Researcher: The site on ThiS, a thiamine biosynthesis protein, mixes exposed hydrophobic side chains with acids, glutamines and open backbone. How does an antibody Fv cover the greasy parts while satisfying the polar ones?

The target is: MSLIQVNGQVHALVPSLSILLTELGLEQAVVATALNGDFIPAGQREQIVLKAGDQVEILAPMQGG

The starting Fv is: VH: QVQLVQSGAEVKKPGSSVKVSCKASGGTISKFIISWVRQAPGQGLEWMGWINPKYGTTNYAQKFQGRVIITADESSNTAYMELNSLKSEDTAVYYCAKHAFLRLSGRDIPIPTGLDIWGQGTMVTVSS VL: DIVLTQTPLSLPVSLGDQASISCRSSQSSPLLNINPSIHWYLQKPGQSPKLLIYKTSNRESGVPDRFSGSGSGTDFTLKISRVEAEDLGVYFCSQITVADEITFGAGTKLELK

The predicted pose of the binder on its target:
Amino acid sequence: MSLIQVNGQVHALVPSLSILLTELGLEQAVVATALNGDFIPAGQREQIVLKAGDQVEILAPMQGG
Amino acid sequence: QVQLVQSGAEVKKPGSSVKVSCKASGGTISKFIISWVRQAPGQGLEWMGWINPKYGTTNYAQKFQGRVIITADESSNTAYMELNSLKSEDTAVYYCAKHAFLRLSGRDIPIPTGLDIWGQGTMVTVSS
Amino acid sequence: DIVLTQTPLSLPVSLGDQASISCRSSQSSPLLNINPSIHWYLQKPGQSPKLLIYKTSNRESGVPDRFSGSGSGTDFTLKISRVEAEDLGVYFCSQITVADEITFGAGTKLELK
């Protein structure tokens, strides 16, 4: 299985959290990220190796409910 | 009741290294993000970096990049900070501290806030 | 680099006075929407810092309601409505930057006249 979830939607597996943000056009955006319910600081995202079944949450502060 | 208990004071010579430990009790370190903060005598607080012990991932303040190594050992419930190539300017009290987290409204994502639990501090003196 | 500028650096008071401490962030970009917040700490002599206020205006558990925080954007204030002896020490503001790094203000020493 080579899929992950991003904000509850299916996405192809990519190597790291920082690469995921780049593919989503968010590499320069100020966002909060979590992996499987754990906060991931921006400076650590490139060290986070994603694997199949991972659940990624990305939050922009101005996003409404 | 989470507590962070640090290793004892150290006296070091310039050019050497120091490794300070930070043992958690009342909680599991893999559920924390741990920052290291130092304070030179009579000076303010200076953030050095942090670790996410569950993932073993770190990032450091630019000033300390290349000299500091922050690690954690889940089996001993302990975080460590190692500072290399010590100079007299590194004389300071070194603190570990954990972040509190808060969920923003409408989302199940924990956001770090302040440092709610601090260790007692470890004095490191660097002198010839 | 993000700088937090605290004013004043020293605040002499009498017990019972109101005290007000300012913290200004050099982060003026709207990209700060995730972390517009300031956290406040008190360090009493010989002790570790203690969190007082998180996320600009929220008191940490056990912090008396004479402490209040306010502000938005780049300008933040900590107020003490009636200073007590246990409030003396050095106050630091802190912010998580857009790079998810932590910076501290230089501190404000609250001391008796």
């Amino acid at each position: 299985m080579s899929l992950i979830q991003v904000n509850g939607q299916v996405h192809a597996l990519v190597p790291s959290l920082s690469i995921l943000l780049t593919e989503l056009g968010l590499e320069q955006a100020v966002v909060a990220t979590a992996l499987n319910g754990d906060f991931i600081p921006a400076g650590q995202r490139e060290q986070i190796v994603l694997k199949a079944g991972d659940q990624v949450e990305i939050l922009a502060p101005m996003q409404g409910g | 009741q989470v507590q962070l208990v640090q290793s004892g004071a150290e006296v070091k010579k310039p050019g050497s290294s120091v490794k300070v430990s930070c043992k958690a009790s009342g909680g599991t370190i893999s559920k924390f993000i741990i920052s290291w903060v130092r304070q030179a005598p009579g000076q303010g607080l200076e953030w050095m970096g942090w670790i996410n012990p569950k993932y073993g991932t770190t990032n450091y303040a630019q000033k300390f990049q290349g000299r500091v190594i922050i690690t954690a050992d889940e089996s001993s419930n302990t975080a460590y900070m190692e500072l290399n190539s010590l100079k007299s300017e590194d004389t300071a009290v070194y603190y570990c501290a954990k972040h509190a987290f808060l969920r923003l409204s409408g989302r199940d994502i924990p956001i770090p806030t302040g440092l709610d639990i601090w260790g007692q501090g470890t004095m490191v003196t660097v002198s010839s | 680099d993000i700088v937090l500028t605290q004013t004043p650096l020293s605040l002499p008071v009498s017990l019972g006075d109101q005290a007000s401490i300012s913290c200004r962030s050099s982060q003026s970009s709207p990209l700060l929407n995730i972390n517009p917040s300031i956290h406040w700490y008190l360090q009493k002599p010989g002790q570790s810092p203690k969190l007082l206020i998180y996320k600009t205006s929220n008191r940490e558990s056990g912090v008396p309601d004479r402490f209040s925080g306010s502000g938005s954007g780049t300008d933040f204030t900590l107020k003490i409505s009636r200073v007590e002896a246990e409030d003396l020490g050095v106050y630091f503001c802190s912010q998580i930057t857009v790079a998810d790094e932590i910076t501290f203000g230089a501190g404000t020493k609250l001391e008796l006249k």

Modeller: Every structure and outcome here is a model's prediction, plausible but unmeasured. Numbering is sequential along each chain, not by an antibody scheme.

Researcher: Is heavy-chain Thr57Leu + Pro110Gln bad news for binding? Thr57, in CDR-H2, hydrogen-bonds to target Gln44 and touches Gln47. Pro110, in CDR-H3, rests on target Gly37, Asp38 and Phe39.

Modeller: Yes, predicted binding suffers. Leu57 reaches target Ile48 but loses the Gln44 bonds, and Gln110 trades packing for backbone hydrogen bonds. The pose shifts and heavy-chain Ile33, Asn52 and Thr58 lose contacts, probably outweighing the gains.

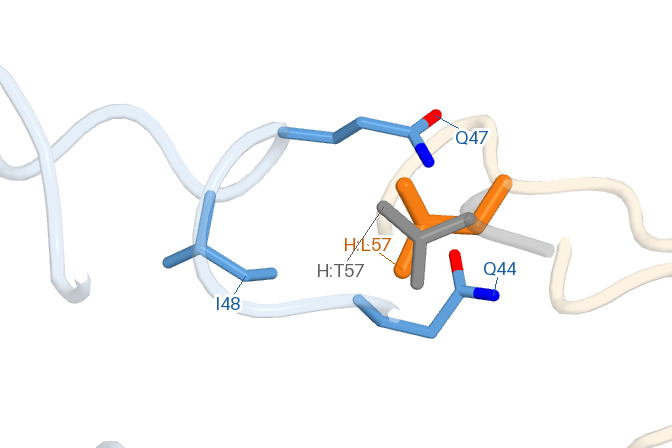
Heavy-chain Thr57Leu, old side chain gray and new orange, with target Gln44, Gln47 and Ile48 in blue. Here and below, any dashes link polar atoms that lie close in one sampled model; only those that persist from model to model count as bonds in the text.

Researcher: Can you tell me whether heavy-chain Thr58Val + Pro110Gly damages the interface? Thr58's backbone bonds to target Gln47, and Pro110 covers Gly37 through Phe39.

Modeller: Yes, binding likely suffers badly, and no reliable pose emerges. Glycine removes the packing ring and may loosen the loop, though valine could share the blame.

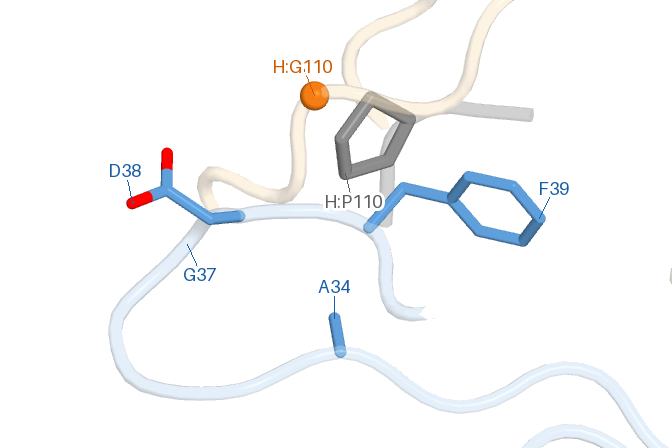
Heavy-chain Pro110Gly with target Ala34, Gly37, Asp38 and Phe39.

Researcher: Does heavy-chain Trp50Tyr + Thr58Val reduce binding? Trp50 lies against target Pro41, and Thr58 has that Gln47 bond.

Modeller: Yes, the predicted drop is large, with no dependable docking. A smaller ring may cover Pro41 poorly, but Thr58Val appears in both collapses, so the cause is unresolved.

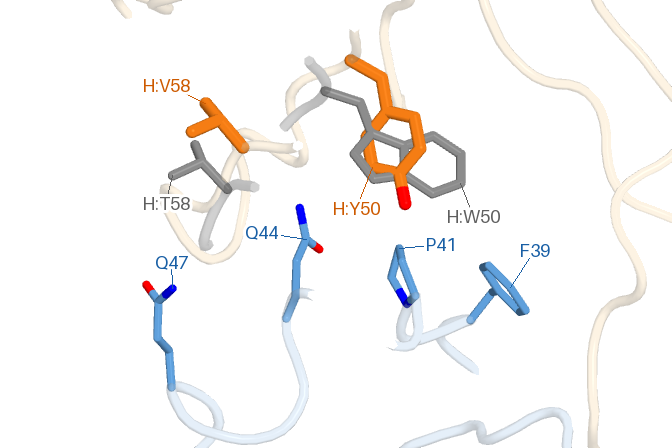
Heavy-chain Trp50Tyr + Thr58Val with target Phe39, Pro41, Gln44 and Gln47.

Researcher: What is the net effect of heavy-chain Ile109Ala + light-chain Leu31Phe? Ile109 spans target Ala32, Thr33, Ala34, Glu57 and Leu59. Leu31, in CDR-L1, touches target Val30.

Modeller: A large predicted loss, leaving the pose uncertain. Alanine probably cannot fill the space isoleucine occupies across those strands.

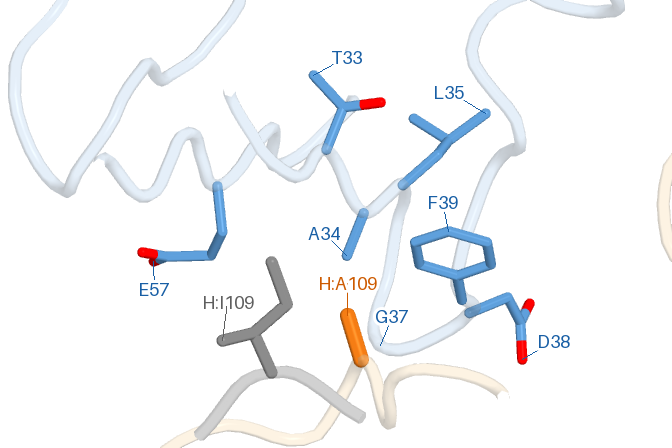
Heavy-chain Ile109Ala, overlaid on the earlier pose, near target Ala34, Phe39 and Glu57.

Researcher: Is heavy-chain Asn59His + light-chain Leu31Phe bad news? Asn59 touches target Gly43 and hydrogen-bonds to Gln44, while Leu31 meets Val30.

Modeller: Yes, modelled binding weakens. Phe31 adds target Val31 and Pro61, but His59 keeps only Gly43, and light-chain Asn33 leaves target Met62. The lost Gln44 bond may be the cost. Since Phe31 still docks here, Ile109Ala looks the likelier cause of the previous collapse.

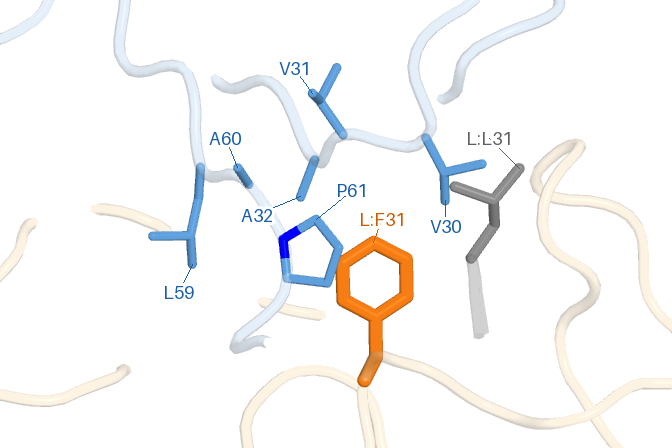
Light-chain Leu31Phe, with the old binder overlaid on the new pose, near target Val30, Val31 and Pro61.

Researcher: Would heavy-chain Phe101His + light-chain Asp100Met damage the interface? Phe101 contacts target Phe39. Asp100, in CDR-L3, touches target Pro41 and Ala42 and bonds to the latter's backbone.

Modeller: Yes, binding likely suffers greatly, and the model finds no convincing placement. Histidine is a more polar partner for Phe39, and methionine lacks aspartate's hydrogen-bonding oxygens. Either could matter.

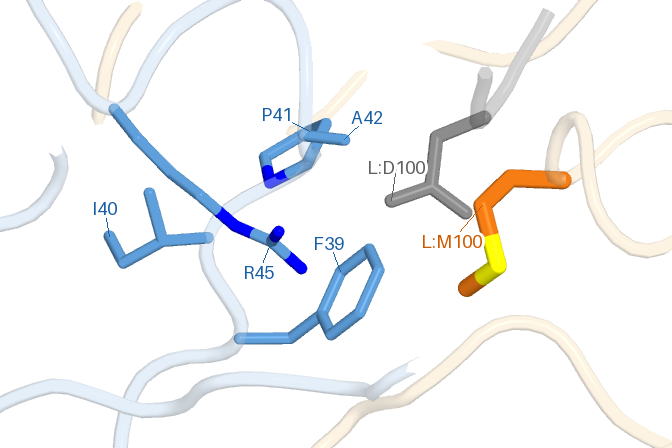
Light-chain Asp100Met with target Pro41, Ala42 and Arg45.

Researcher: Does heavy-chain Tyr55Phe + Asn59Thr reduce binding? Tyr55 nestles among target Leu35, Asp38, Ile40 and Ile48, hydrogen-bonding to Asp38 and the Leu35 backbone. Asn59 meets Gly43 and Gln44.

Modeller: Yes, in the prediction. Phe55 keeps the hydrophobic contacts but loses both bonds, while Thr59 still bonds to Gln44 with less packing. The missing hydroxyl is a plausible cause, and small gains elsewhere do not compensate.

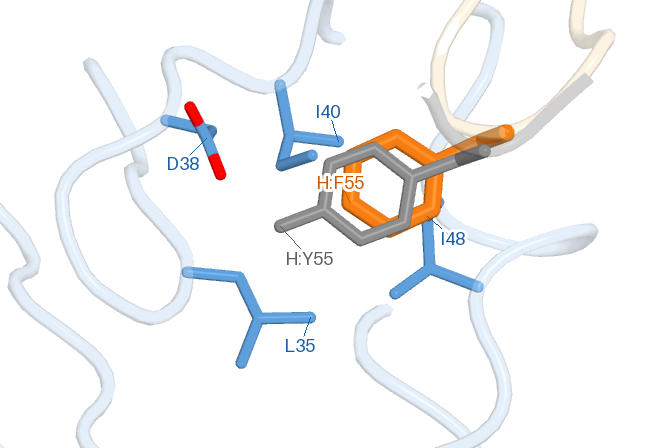
Heavy-chain Tyr55Phe with target Leu35, Asp38, Ile40 and Ile48.

Researcher: What is the net effect of heavy-chain Ile33Leu + light-chain Ile34Tyr? Heavy-chain Ile33, in CDR-H1, touches target Pro41. Light-chain Ile34 covers target Val30, Val31, Ala32 and Pro61.

Modeller: A net gain in predicted binding, so this becomes the current lead. Leu33 reaches target Phe39 as well as Pro41, perhaps fitting that hydrophobic ridge better. Tyr34 gives up the old contacts and only grazes Phe39, so contacts explain the gain poorly, and neither mutation can be credited alone.

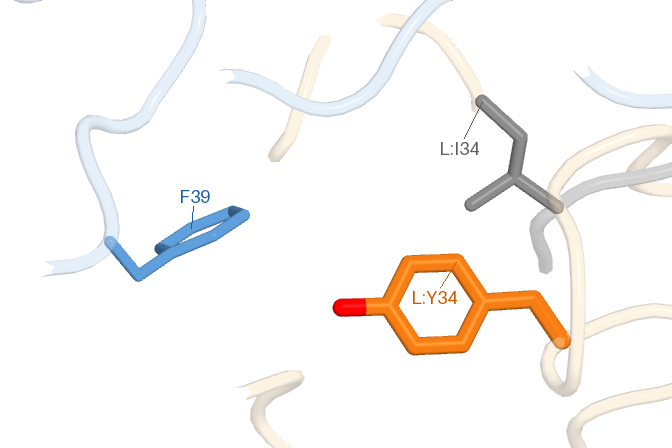
Light-chain Ile34Tyr, with the old binder overlaid on the new pose, near target Phe39.

Researcher: On that lead, is heavy-chain Asn52Asp + Gly56Thr bad news? Asn52 bonds to the backbone of target Phe39, and Gly56 brushes Gln47.

Modeller: Yes, predicted binding falls sharply, with no trustworthy pose. Aspartate loses the amide donor and brings negative charge near target Asp38, while threonine may strain the CDR-H2 turn.

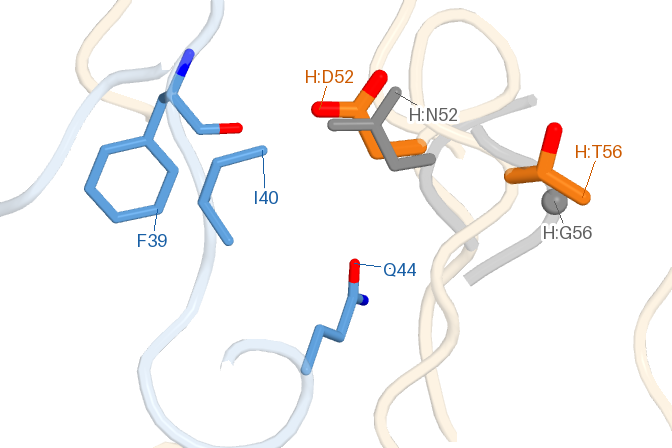
Heavy-chain Asn52Asp + Gly56Thr, overlaid on the earlier pose, near target Phe39, Ile40 and Gln44.

Researcher: Can you tell me whether light-chain Leu31Gly + Leu32Met damages the interface? In the current lead both only skim target Pro61, and Leu32 also skims Ala60.

Modeller: No, binding likely holds, and the lead is unchanged. Gly31 grazes target Met62, while Met32 settles on Val30 and Pro61. This edge appears to accept different hydrophobic arrangements.

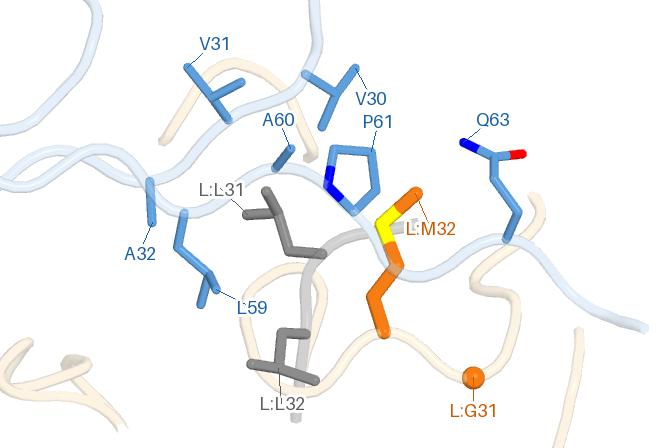
Light-chain Leu31Gly + Leu32Met with target Val30, Ala60 and Pro61.

Researcher: Does heavy-chain Ile109Val + light-chain Pro30Lys reduce binding? Ile109 now sits on target Ala34 and Leu59, and Pro30 lightly touches Pro61.

Modeller: Yes, the predicted loss is large and the docking unreliable. Both variants that shorten Ile109 fare this way, suggesting its bulk matters, though losing proline could also disturb CDR-L1.

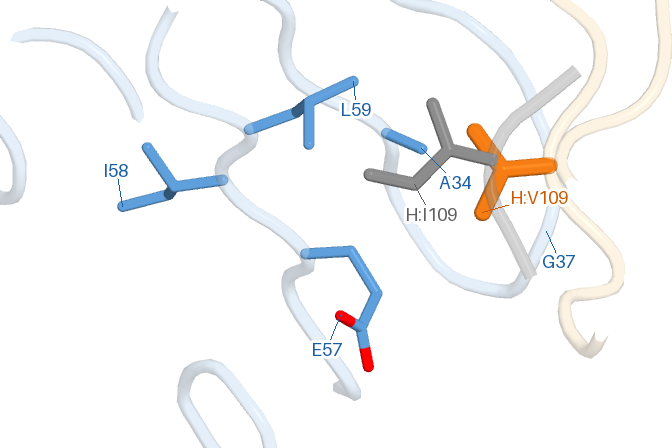
Heavy-chain Ile109Val, overlaid on the earlier pose, near target Ala34, Glu57 and Leu59.

Researcher: What is the net effect of heavy-chain Ile51Glu + light-chain Val98Ala? Ile51 hardly reaches target Gln44, and Val98 contacts Val30.

Modeller: Essentially none is predicted, so the lead stays. Glu51 remains marginal, Ala98 still meets Val30, and the heavy-chain Trp50 backbone gains a bond to Gln44. Neither original side chain seems essential to the contact.

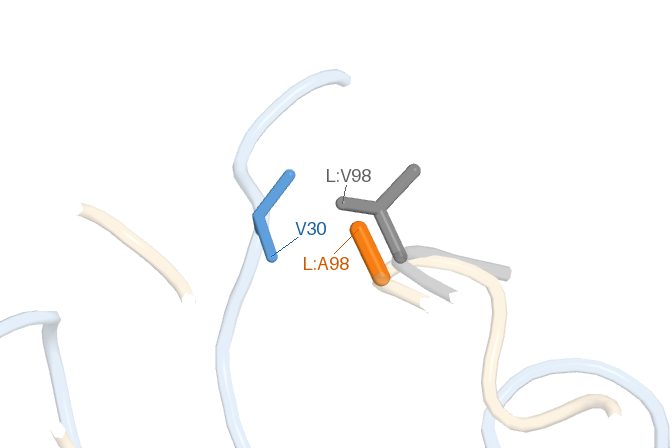
Light-chain Val98Ala with target Val30.

Researcher: Is heavy-chain Tyr55Lys + light-chain Leu32Gln bad news? Tyr55 has its pocket and bonds at target Leu35 and Asp38, while Leu32 skims Ala60 and Pro61.

Modeller: Yes, modelled binding suffers heavily, with no credible pose. Lysine could in principle pair with Asp38, but probably cannot replace a ring among hydrophobic side chains. Gln32's share is unknown.

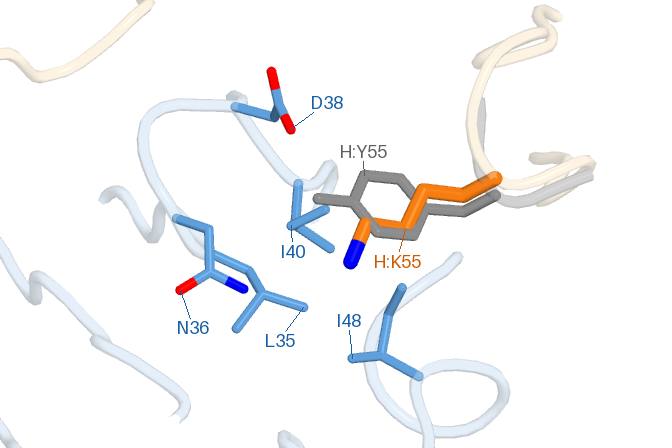
Heavy-chain Tyr55Lys, overlaid on the earlier pose, near target Leu35, Asp38, Ile40 and Ile48.

Researcher: Would heavy-chain Leu104Tyr + light-chain Val98Ile damage the interface? Leu104 leans on target Leu59, and Val98 on Val30.

Modeller: No, binding likely holds, and neither mutation is kept. Tyr104 makes no lasting contact, suggesting that its position is dispensable. Ile98 meets Val30, as valine and alanine do.

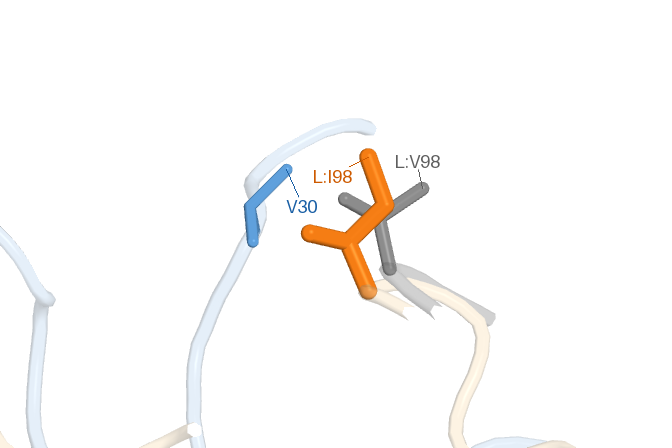
Light-chain Val98Ile with target Val30.

Researcher: Does heavy-chain Thr58Met + light-chain Leu32Pro reduce binding? Thr58 bonds through its backbone to target Gln47, and Leu32 skims Ala60 and Pro61.

Modeller: No, it increases predicted binding and becomes the current lead. Met58 keeps the backbone bond, and Pro32 has no steady target contact, so contacts do not explain the gain. Proline might stiffen CDR-L1. Evidently position 58 does not need a hydroxyl.

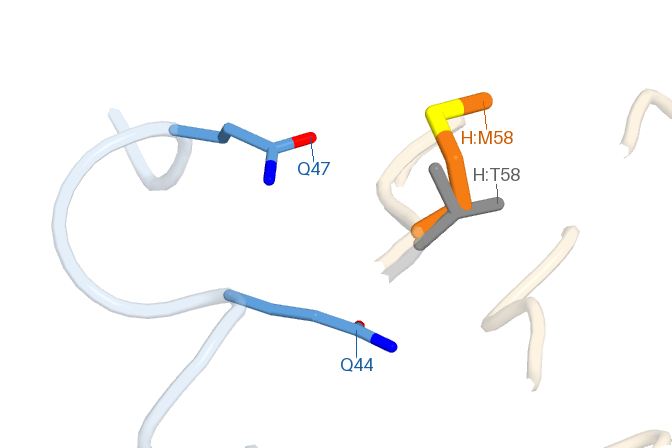
Heavy-chain Thr58Met with target Gln44 and Gln47.

Researcher: What is the net effect of heavy-chain Tyr55Glu + light-chain Pro30Asn? Tyr55 still bonds to target Leu35 and Asp38 beside Ile40 and Ile48, and Pro30 grazes Pro61.

Modeller: A large predicted loss, without a settled pose. Glutamate would put an acid beside Asp38 in a greasy pocket. Both variants replacing Pro30 also collapse, however, so it may contribute.

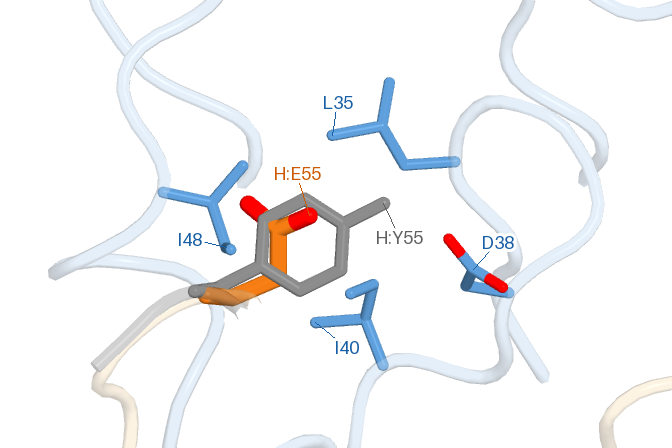
Heavy-chain Tyr55Glu, overlaid on the earlier pose, near target Leu35, Asp38, Ile40 and Ile48.

Researcher: Which design comes out best?

Modeller: The one carrying heavy-chain Ile33Leu + Thr58Met and light-chain Leu32Pro + Ile34Tyr. It is predicted to bind far better than the start, with a confidently modelled interface: VH: QVQLVQSGAEVKKPGSSVKVSCKASGGTISKFLISWVRQAPGQGLEWMGWINPKYGTMNYAQKFQGRVIITADESSNTAYMELNSLKSEDTAVYYCAKHAFLRLSGRDIPIPTGLDIWGQGTMVTVSS VL: DIVLTQTPLSLPVSLGDQASISCRSSQSSPLPNYNPSIHWYLQKPGQSPKLLIYKTSNRESGVPDRFSGSGSGTDFTLKISRVEAEDLGVYFCSQITVADEITFGAGTKLELK

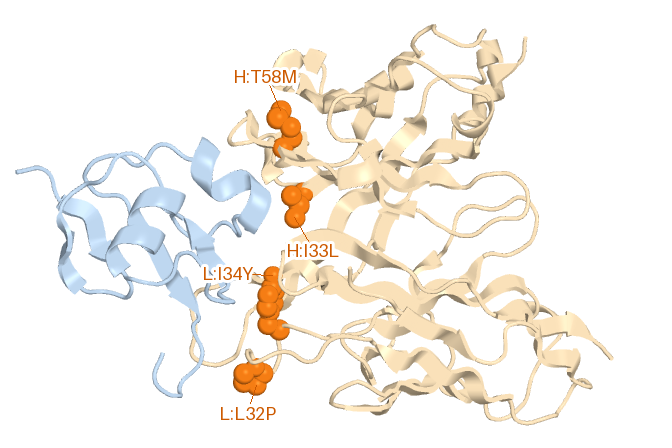
The final complex, target pale blue and binder pale orange, with side chains that differ from the start as orange spheres.

Researcher: What does this target want from a binder?

Modeller: Paired mutations make individual lessons tentative, but the predictions favor heavy-chain Tyr55, with a ring for the target's Leu35, Ile40 and Ile48 pocket and a hydroxyl for Asp38 and the Leu35 backbone. Around it, they favor polar partners: heavy-chain Asn52 for the Phe39 backbone, Lys54 for Asp38, and Thr57 and Asn59 for Gln44.

Target Phe39 and Pro41 take hydrophobic cover from heavy-chain Leu33, Trp50, Phe101, Pro110 and Pro112, while Ile109 fills the surface over target Ala34 and Leu59. In the final model, heavy-chain Arg107 pairs with target Glu57 and light-chain Asp100 with Arg45.

Heavy-chain 51 and 104 and light-chain 31, 32 and 98 look more forgiving. The predictions weigh against charge at heavy-chain 55, shrinking heavy-chain Ile109, replacing heavy-chain Pro110 or light-chain Pro30, valine at heavy-chain 58, and giving up CDR-H2 hydrogen bonds.